The target is a bacterial transcriptional regulator.

Target sequence: MSDQIVAVDRATQIKALSSEVRMKVLRLLADPKGNFPDQWSADPATEGVCMSLIAEAIGVAQPTASRHLDILRQARFVTVTRIGKWGHCKRDDAAIRDYLTWVEEELEL

Starting minibinder: SEEEALEELAAILENGFAEIEAADDPEREGARILLRVLRLVLLRPGREVTDRELRLMAEFNAEFLRRRYGIDDPEARRRRRRR

Structure prediction before any mutation:
């Protein structure tokens, strides 16, 4: 039935993970309630984490954080949804696991 | 145990390239280590991970990209030159 969409470029995914900053973002988003307990406007686990809080947590200006998140989004590792007028980011665990499965299969491990 | 696996992984991160170069099949050993590191860091969020460990993992991933696909990651090159 479904040919899984193979629109994501694996080189894009590898490049997304070649940054200590982007790895930190992904780790922070793996425990959104624990890492962003002060986000009271929306539940960080179900609604995602506000981009400004992510920028604050990784110690960069918001445009820099937005650029990193866009790279992660293009790799399909995060999704961004607008809640009201703000972007909220969630980690896509299925995409991350799919990537890890691909690495294992590609390398015949 | 999980604590033993984390201690082993920390040792690998500190000596990773030397261990890979010493292996009978360095490309396969490097890939196996990379996959193990990625699973630990990305799928086990409760472990505290240092900036050094994150940098080493990013370097492993960039090296994988370069060796496997012949792609030079500009961010990794800038990081190597600046640090």
């Amino acid at each position: 039935m479904s040919d899984q969409i193979v629109a994501v470029d694996r080189a894009t995914q590898i490049k997304a993970l070649s940054s200590e900053v982007r790895m930190k973002v992904l780790r922070l988003l793996a425990d959104p309630k624990g890492n962003f307990p002060d986000q009271w406007s929306a539940d960080p686990a179900t609604e995602g984490v506000c981009m400004s809080l992510i920028a604050e947590a990784i110690g960069v200006a918001q445009p820099t954080a937005s650029r990193h998140l866009d790279i992660l989004r293009q790799a399909r590792f995060v999704t961004v949804t607008r809640i009201g007028k703000w972007g909220h980011c969630k980690r896509d665990d299925a995409a991350i696991r799919d990537y890890l499965t691909w690495v294992e299969e590609e390398l015949e491990l | 145990s999980e604590e033993e696996a984390l201690e082993e992984l920390a040792a690998i991160l500190e000596n990773g390239f030397a261990e890979i170069e010493a292996a009978d099949d360095p490309e396969r050993e490097g890939a196996r280590i990379l996959l193990r590191v990625l699973r630990l860091v990305l799928l086990r969020p409760g472990r505290e991970v240092t900036d050094r460990e994150l940098r080493l993992m990013a370097e492993f991933n960039a090296e994988f990209l370069r060796r496997r696909y012949g792609i030079d990651d500009p961010e990794a090159r800038r990081r190597r030159r600046r640090r």

Every structure here, and every gain, loss or tie in binding, is a computational estimate rather than a measurement.

The first design makes the binder swaps R28D, A31S and L42I. In the starting baseline, R28 hydrogen bonds to the backbone of target L107 and E108, and A31 rests on target L107. L42 sits against target M23, L26 and I96, with a backbone hydrogen bond to R91. Swapping in all three is predicted to leave a far weaker binder. No reliable pose emerges, so contacts can't tell us which swap is responsible.

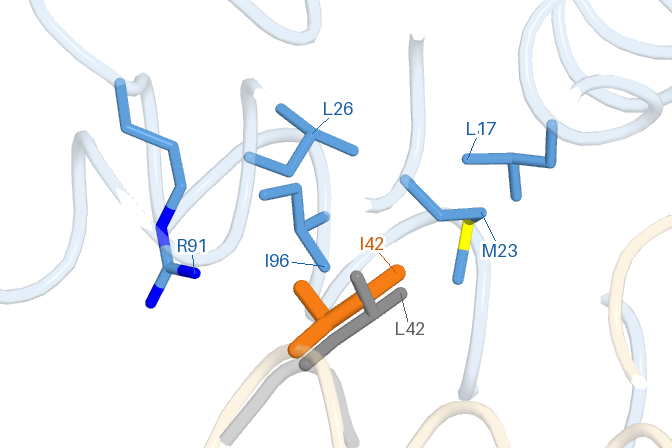
L42I beside target L17, M23, L26, R91 and I96, with the old side chain gray, the new one orange and target residues blue. In every panel, a dashed line is a polar contact in that particular model; the text counts only contacts that most of the models share.

Next come L43I, P45I, L54A and R68D. In the binder's loop, L43 touches target R97 and L100, while P45 meets target R27 and A30. On helix 3, L54 lies against target E20, M23 and K24, and R68 salt-bridges target E106. The computed result is far weaker binding. The placement is uncertain, though trimming L54 and putting an acid near target E106 are both plausible costs.

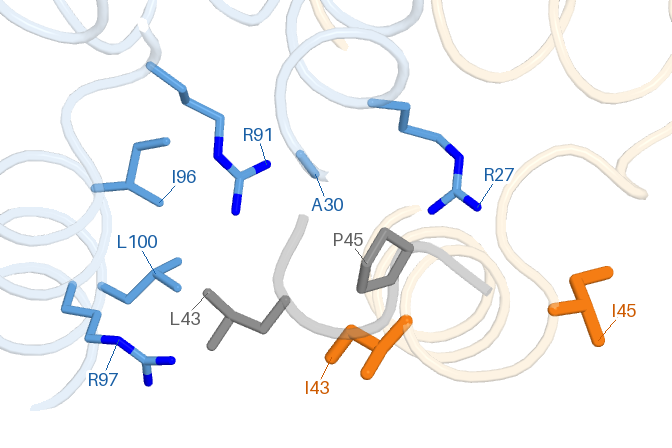
L43I and P45I laid onto the earlier pose, with target R27, A30, R91, I96, R97 and L100.

Another design combines R28Q, L42V, D51W and L54P. R28 holds the target's C-terminal backbone, L42 and L54 both touch target M23, and D51 only grazes target E20 and K24. Once these swaps are made, the predicted interaction is badly undermined. There is no trustworthy pose to inspect, but proline tends to disrupt helices, making L54P one suspect.

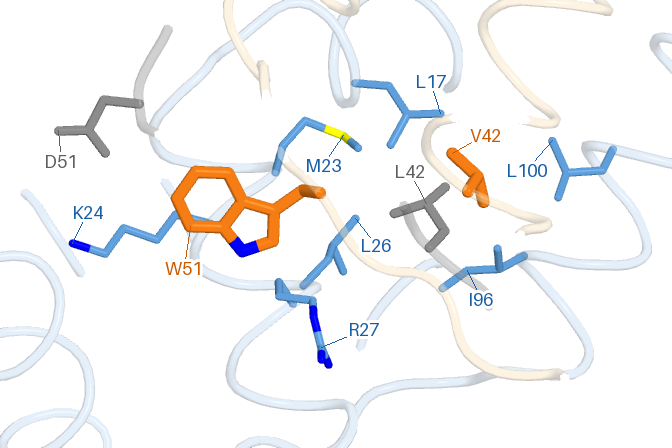
L42V and D51W with target L17, M23, K24, L26, R27, I96 and L100.

R68L, on its own, replaces the arginine that salt-bridges target E106 and hydrogen bonds to its backbone. So here's the deal with this variant: it is predicted to bind about the same, and the baseline stays. The leucine finds no lasting contact, which suggests that the salt bridge contributes little overall.

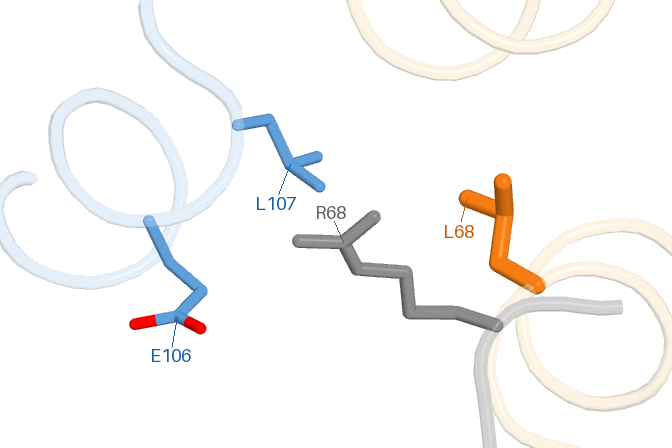
R68L with target E106 and L107.

R47L changes a loop residue whose backbone hydrogen bonds to target R27. Swapping in leucine is expected to give a stronger binder, and this becomes the baseline. The backbone bond survives, while binder D51 and R55 gain salt bridges to target K24 and E20, respectively. Removing a positive charge near target R27 may let this region settle more comfortably.

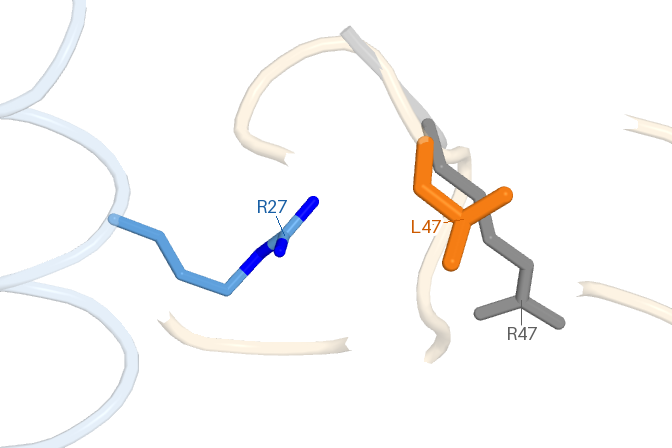
R47L with target R27.

Now take L35I, D51Q, L54Y and R68N. L35, on helix 2, contacts target L100, V103 and E104, and L54 contacts target E20 and K24. D51 pairs with target K24, and R68 with target E106. Computed binding comes out weaker. I35 keeps the same partners, Q51 hydrogen bonds to target E20, and Y54 adds contact with target M23 and a hydrogen bond to R27. However, both salt bridges go, and binder R55 no longer leans on target E20. Those losses may outweigh the additions.

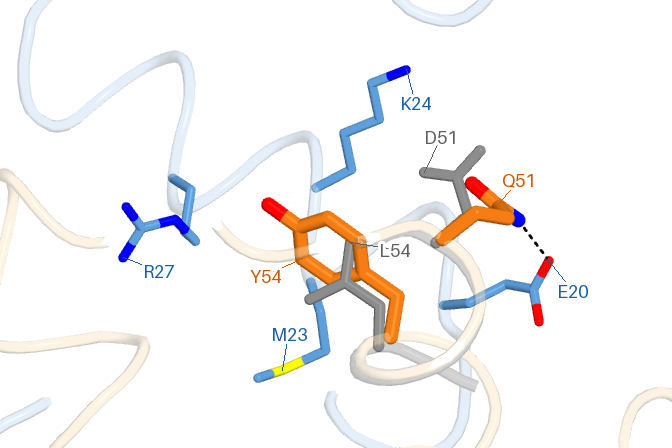
L54Y and D51Q with target E20, M23, K24 and R27.

The next design carries V37P, L38D, L47R and F60L. V37 and F60 have no steady target partner, L38 touches target L100, and the L47 backbone binds target R27. With these changes made, the modelled interaction is severely weakened, and no dependable pose remains. A proline in helix 2, an acid facing a hydrophobic patch and the reversal of R47L could each contribute.

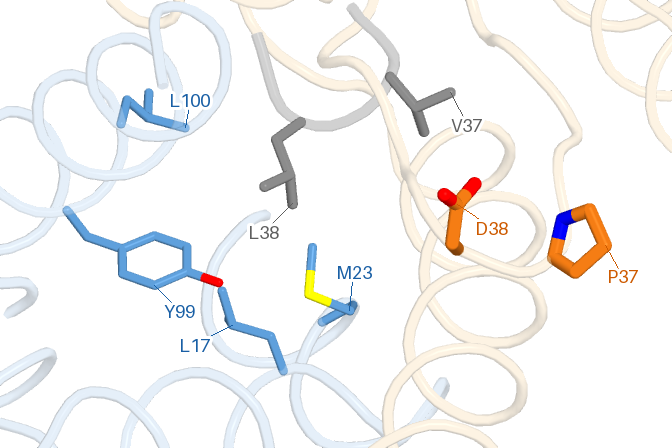
L38D and V37P laid onto the earlier pose, with target L17, M23, Y99 and L100.

R28S, L40H and R79K come together. R28 hydrogen bonds to the backbone of target L107, L40 brushes target R27, and R79, on helix 4, binds the backbone of target S18. The upshot is that this variant is predicted to bind far worse. None of the new residues holds a target contact, although binder L43 picks up target R97. Serine is probably too short to reach the target's tail, but its effect isn't isolated.

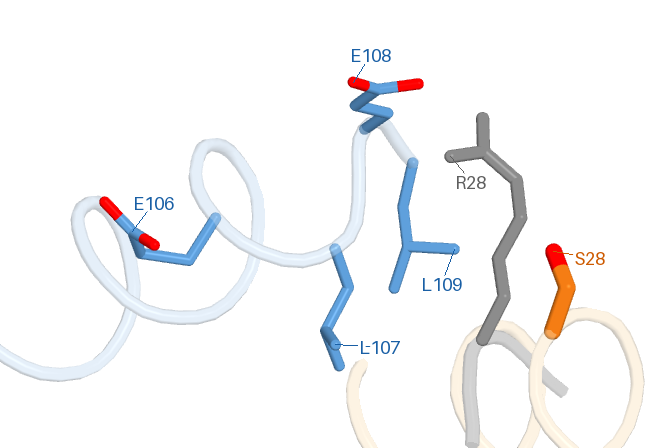
R28S with target E106, L107, E108 and L109.

Then there are G30A, L38H, L42D and E59D. G30 and E59 make no regular target contact, L38 rests on target L100, and L42 lies against target M23, L26 and I96 while its backbone binds R91. Swapping in this set gives a stronger predicted binder, so all four join the baseline. H38 reaches target M23 as well as L100, and D42 trades hydrophobic packing for a salt bridge with target R91. Nearby packing shifts too, with binder L34 taking over target V103 from L35. The added reach or the new charge pair could explain the gain.

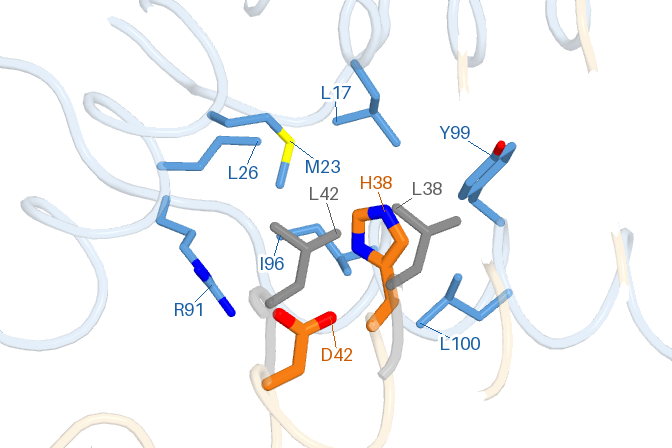
L42D and L38H with target L17, M23, L26, R91, I96, Y99 and L100.

M57Y alters a helix 3 residue that sits against target M23. The calculation gives far weaker binding. Tyrosine still touches M23, and some contacts appear elsewhere, but binder H38 loses target M23, while V41 loses its packing and R44 its backbone bond with target R27. The likely trouble is a rigid ring crowding a spot that suits flexible methionine.

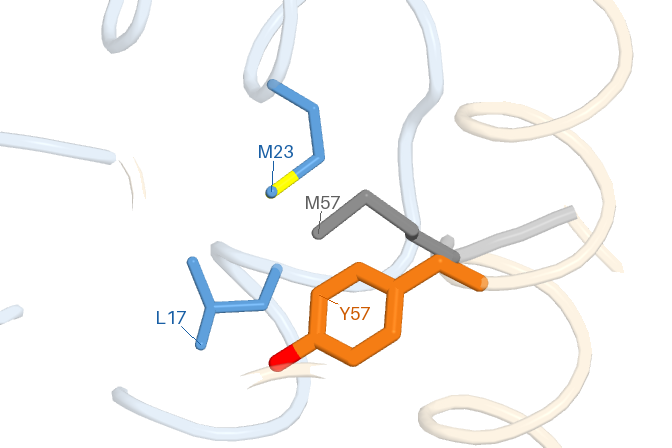
M57Y with target L17 and M23.

Consider E8D, V41I, L47R and R68V. E8, on helix 1, has no stable target contact. V41 and L47 both bind target R27 through their backbones, with V41 also nestling against it, and R68 pairs with target E106. Once these are in, the predicted interaction is greatly undermined. I41 and V68 lose their partners, R47 only skims target R27, and binder R28 and A31 lose contacts with the target's tail. Since R68L was tolerated, the disturbance around target R27 seems the likelier cause.

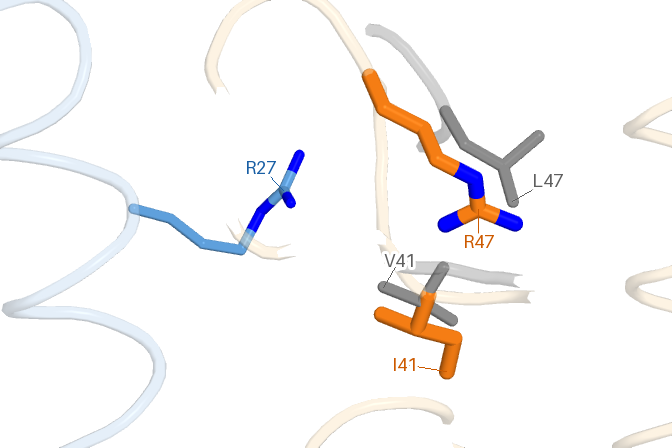
V41I and L47R with target R27, the old binder laid onto the new pose.

R79S shortens the side chain that hydrogen bonds to the backbone of target S18. Here's the deal with this one: predicted binding is about the same, and the swap isn't kept. Serine loses the contact, but binder N61 picks up target S18 and E75 salt-bridges target R22, which may compensate.

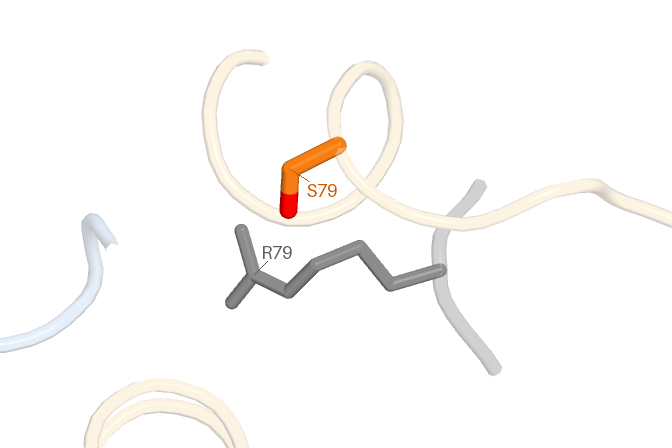
R79S with the old binder laid onto the new pose and no target residue close enough to draw.

G46K adds a side chain to a loop position that only grazes target R27. Swapping in lysine is predicted to make a stronger binder, and it is carried forward. K46 lies against target D31 and forms a salt bridge with it, apparently reaching a charge that glycine left unused.

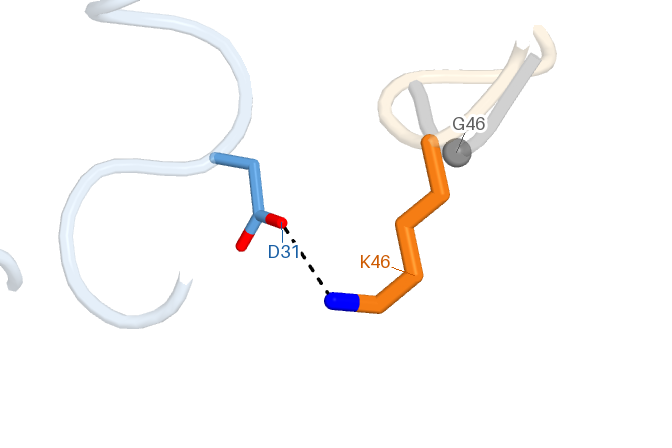
G46K with target D31.

E27K reverses the charge of a helix 2 residue in faint contact with target L107. Computed for this swap is weaker binding. The lysine has no steady partner, and that small change in contacts doesn't really explain the drop.

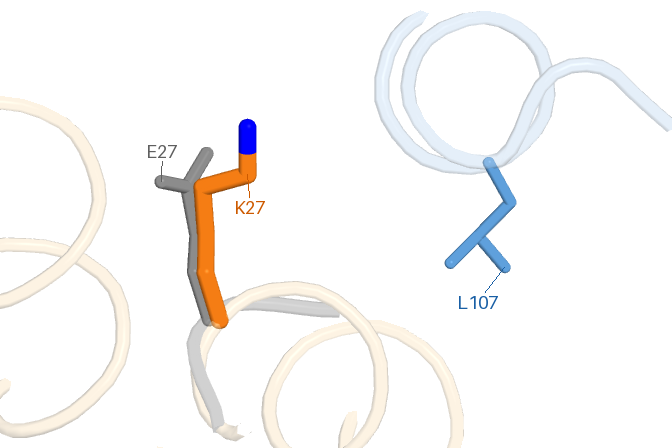
E27K with target L107.

E19A changes a helix 1 residue with no persistent target contact. Once it is made, the modelled interaction is weakened. Alanine makes no contact either, so the interface offers no explanation.

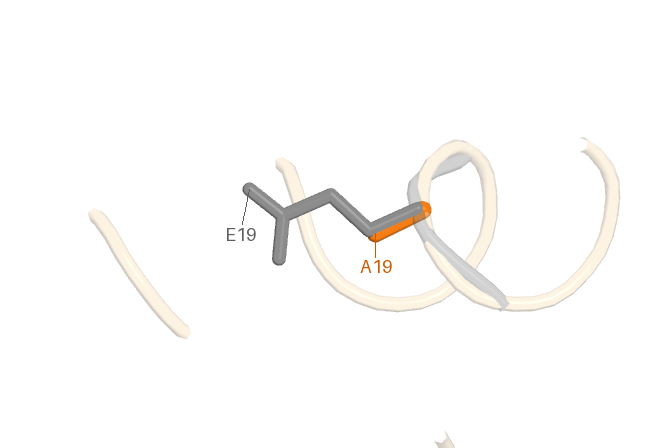
E19A, with no target residue close enough to draw.

E19A then appears alongside L34V and E48R. Of the old residues, only L34 engages the target, at V103. So the story for this variant is better predicted binding, and all three swaps enter the baseline. V34 just brushes target Y99, while A19 and R48 hold no contacts. Elsewhere, binder H38 gains target L17 and I71 gains target K15, hinting at a subtle reseating. Because E19A alone was unfavorable, the benefit presumably comes from the other swaps or from the combination.

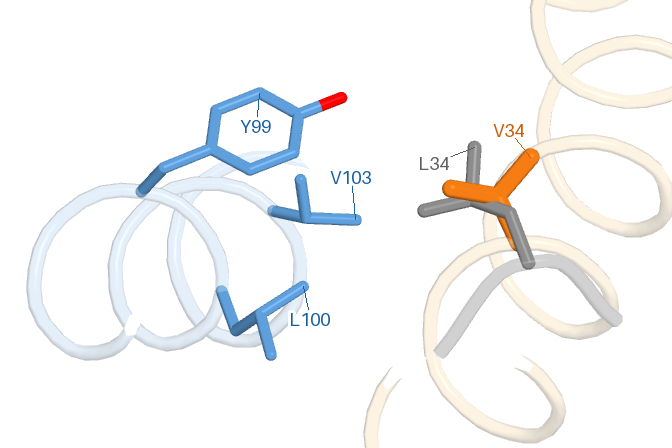
L34V with target Y99, L100 and V103.

H38F, A62V, F64I and L65V are tried as a set. H38 touches target L17, M23 and L100, and the A62 backbone binds target S18. F64 spans target I14, W102, V103 and L107, while L65 covers target A11, I14 and K15. Swapping these in is expected to leave a far weaker binder. F38 keeps histidine's partners, but V62 merely rests against target S18, I64 retains only target I14, and V65 loses target A11. Reduced hydrophobic coverage, especially at binder position 64, is a plausible cause.

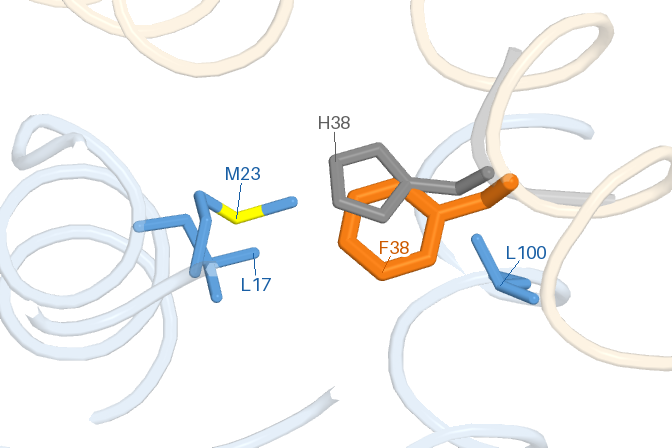
H38F with target L17, M23 and L100.

D73N neutralizes a loop residue that lightly touches target S18. Computed binding is essentially unaltered, so the baseline stands. N73 hydrogen bonds to the backbone of target S18 while binder R79 lets go of it, which looks like an even trade.

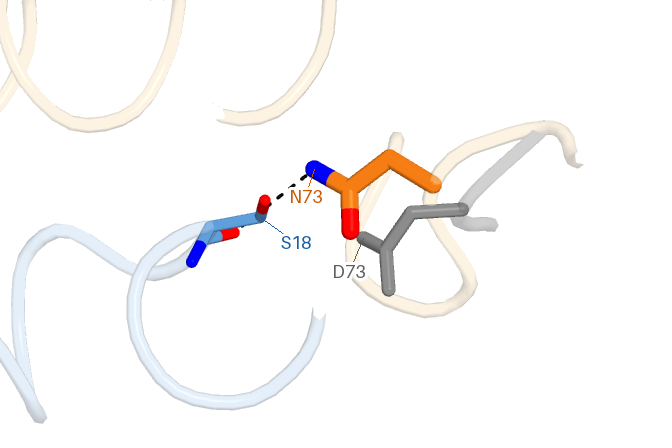
D73N with target S18.

The best design overall carries E19A, G30A, L34V, L38H, L42D, G46K, R47L, E48R and E59D. It is predicted to bind far better than the start, with a confidently modelled interface.

Its sequence: SEEEALEELAAILENGFAAIEAADDPEREAARIVLRVHRLVDLRPKLRVTDRELRLMADFNAEFLRRRYGIDDPEARRRRRRR

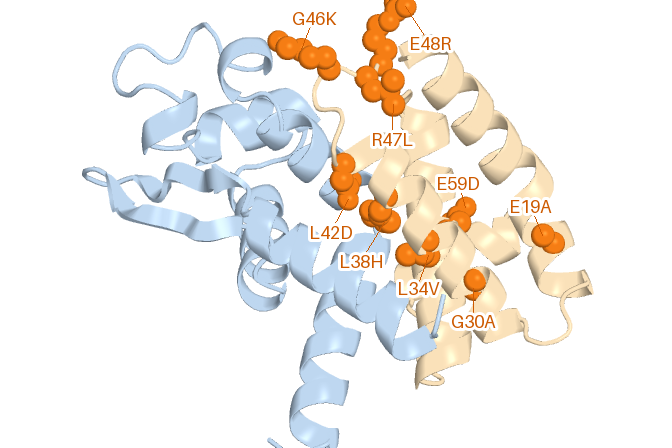
The whole final complex, with the target pale blue, the binder pale orange and side chains that differ from the start as orange spheres.

For this target, the predictions favor broad hydrophobic coverage from binder helices 2 and 3. That means a large aromatic at 64 against target I14, W102, V103 and L107, leucines at 35, 54 and 65, and flexible methionine at 57 against target M23. Histidine fits at binder position 38, and arginine at 28 reaches the target's C-terminal backbone. Apart from M57, these preferences are inferred from grouped swaps.

The predictions also favor keeping binder V41 and the following loop placed so their backbone can bind target R27, with leucine rather than arginine at 47 and lysine at 46 facing target D31. Binder D51 and R55 complement target K24 and E20. Aspartate is acceptable at 42, although its salt bridge doesn't persist in the best design, and the contacts of binder R68 and R79 each look dispensable. Avoid tyrosine at 57 and lysine at 27, and be wary of prolines within helices, shorter side chains at 28, 64 and 65, and anything that pulls the loop away from target R27.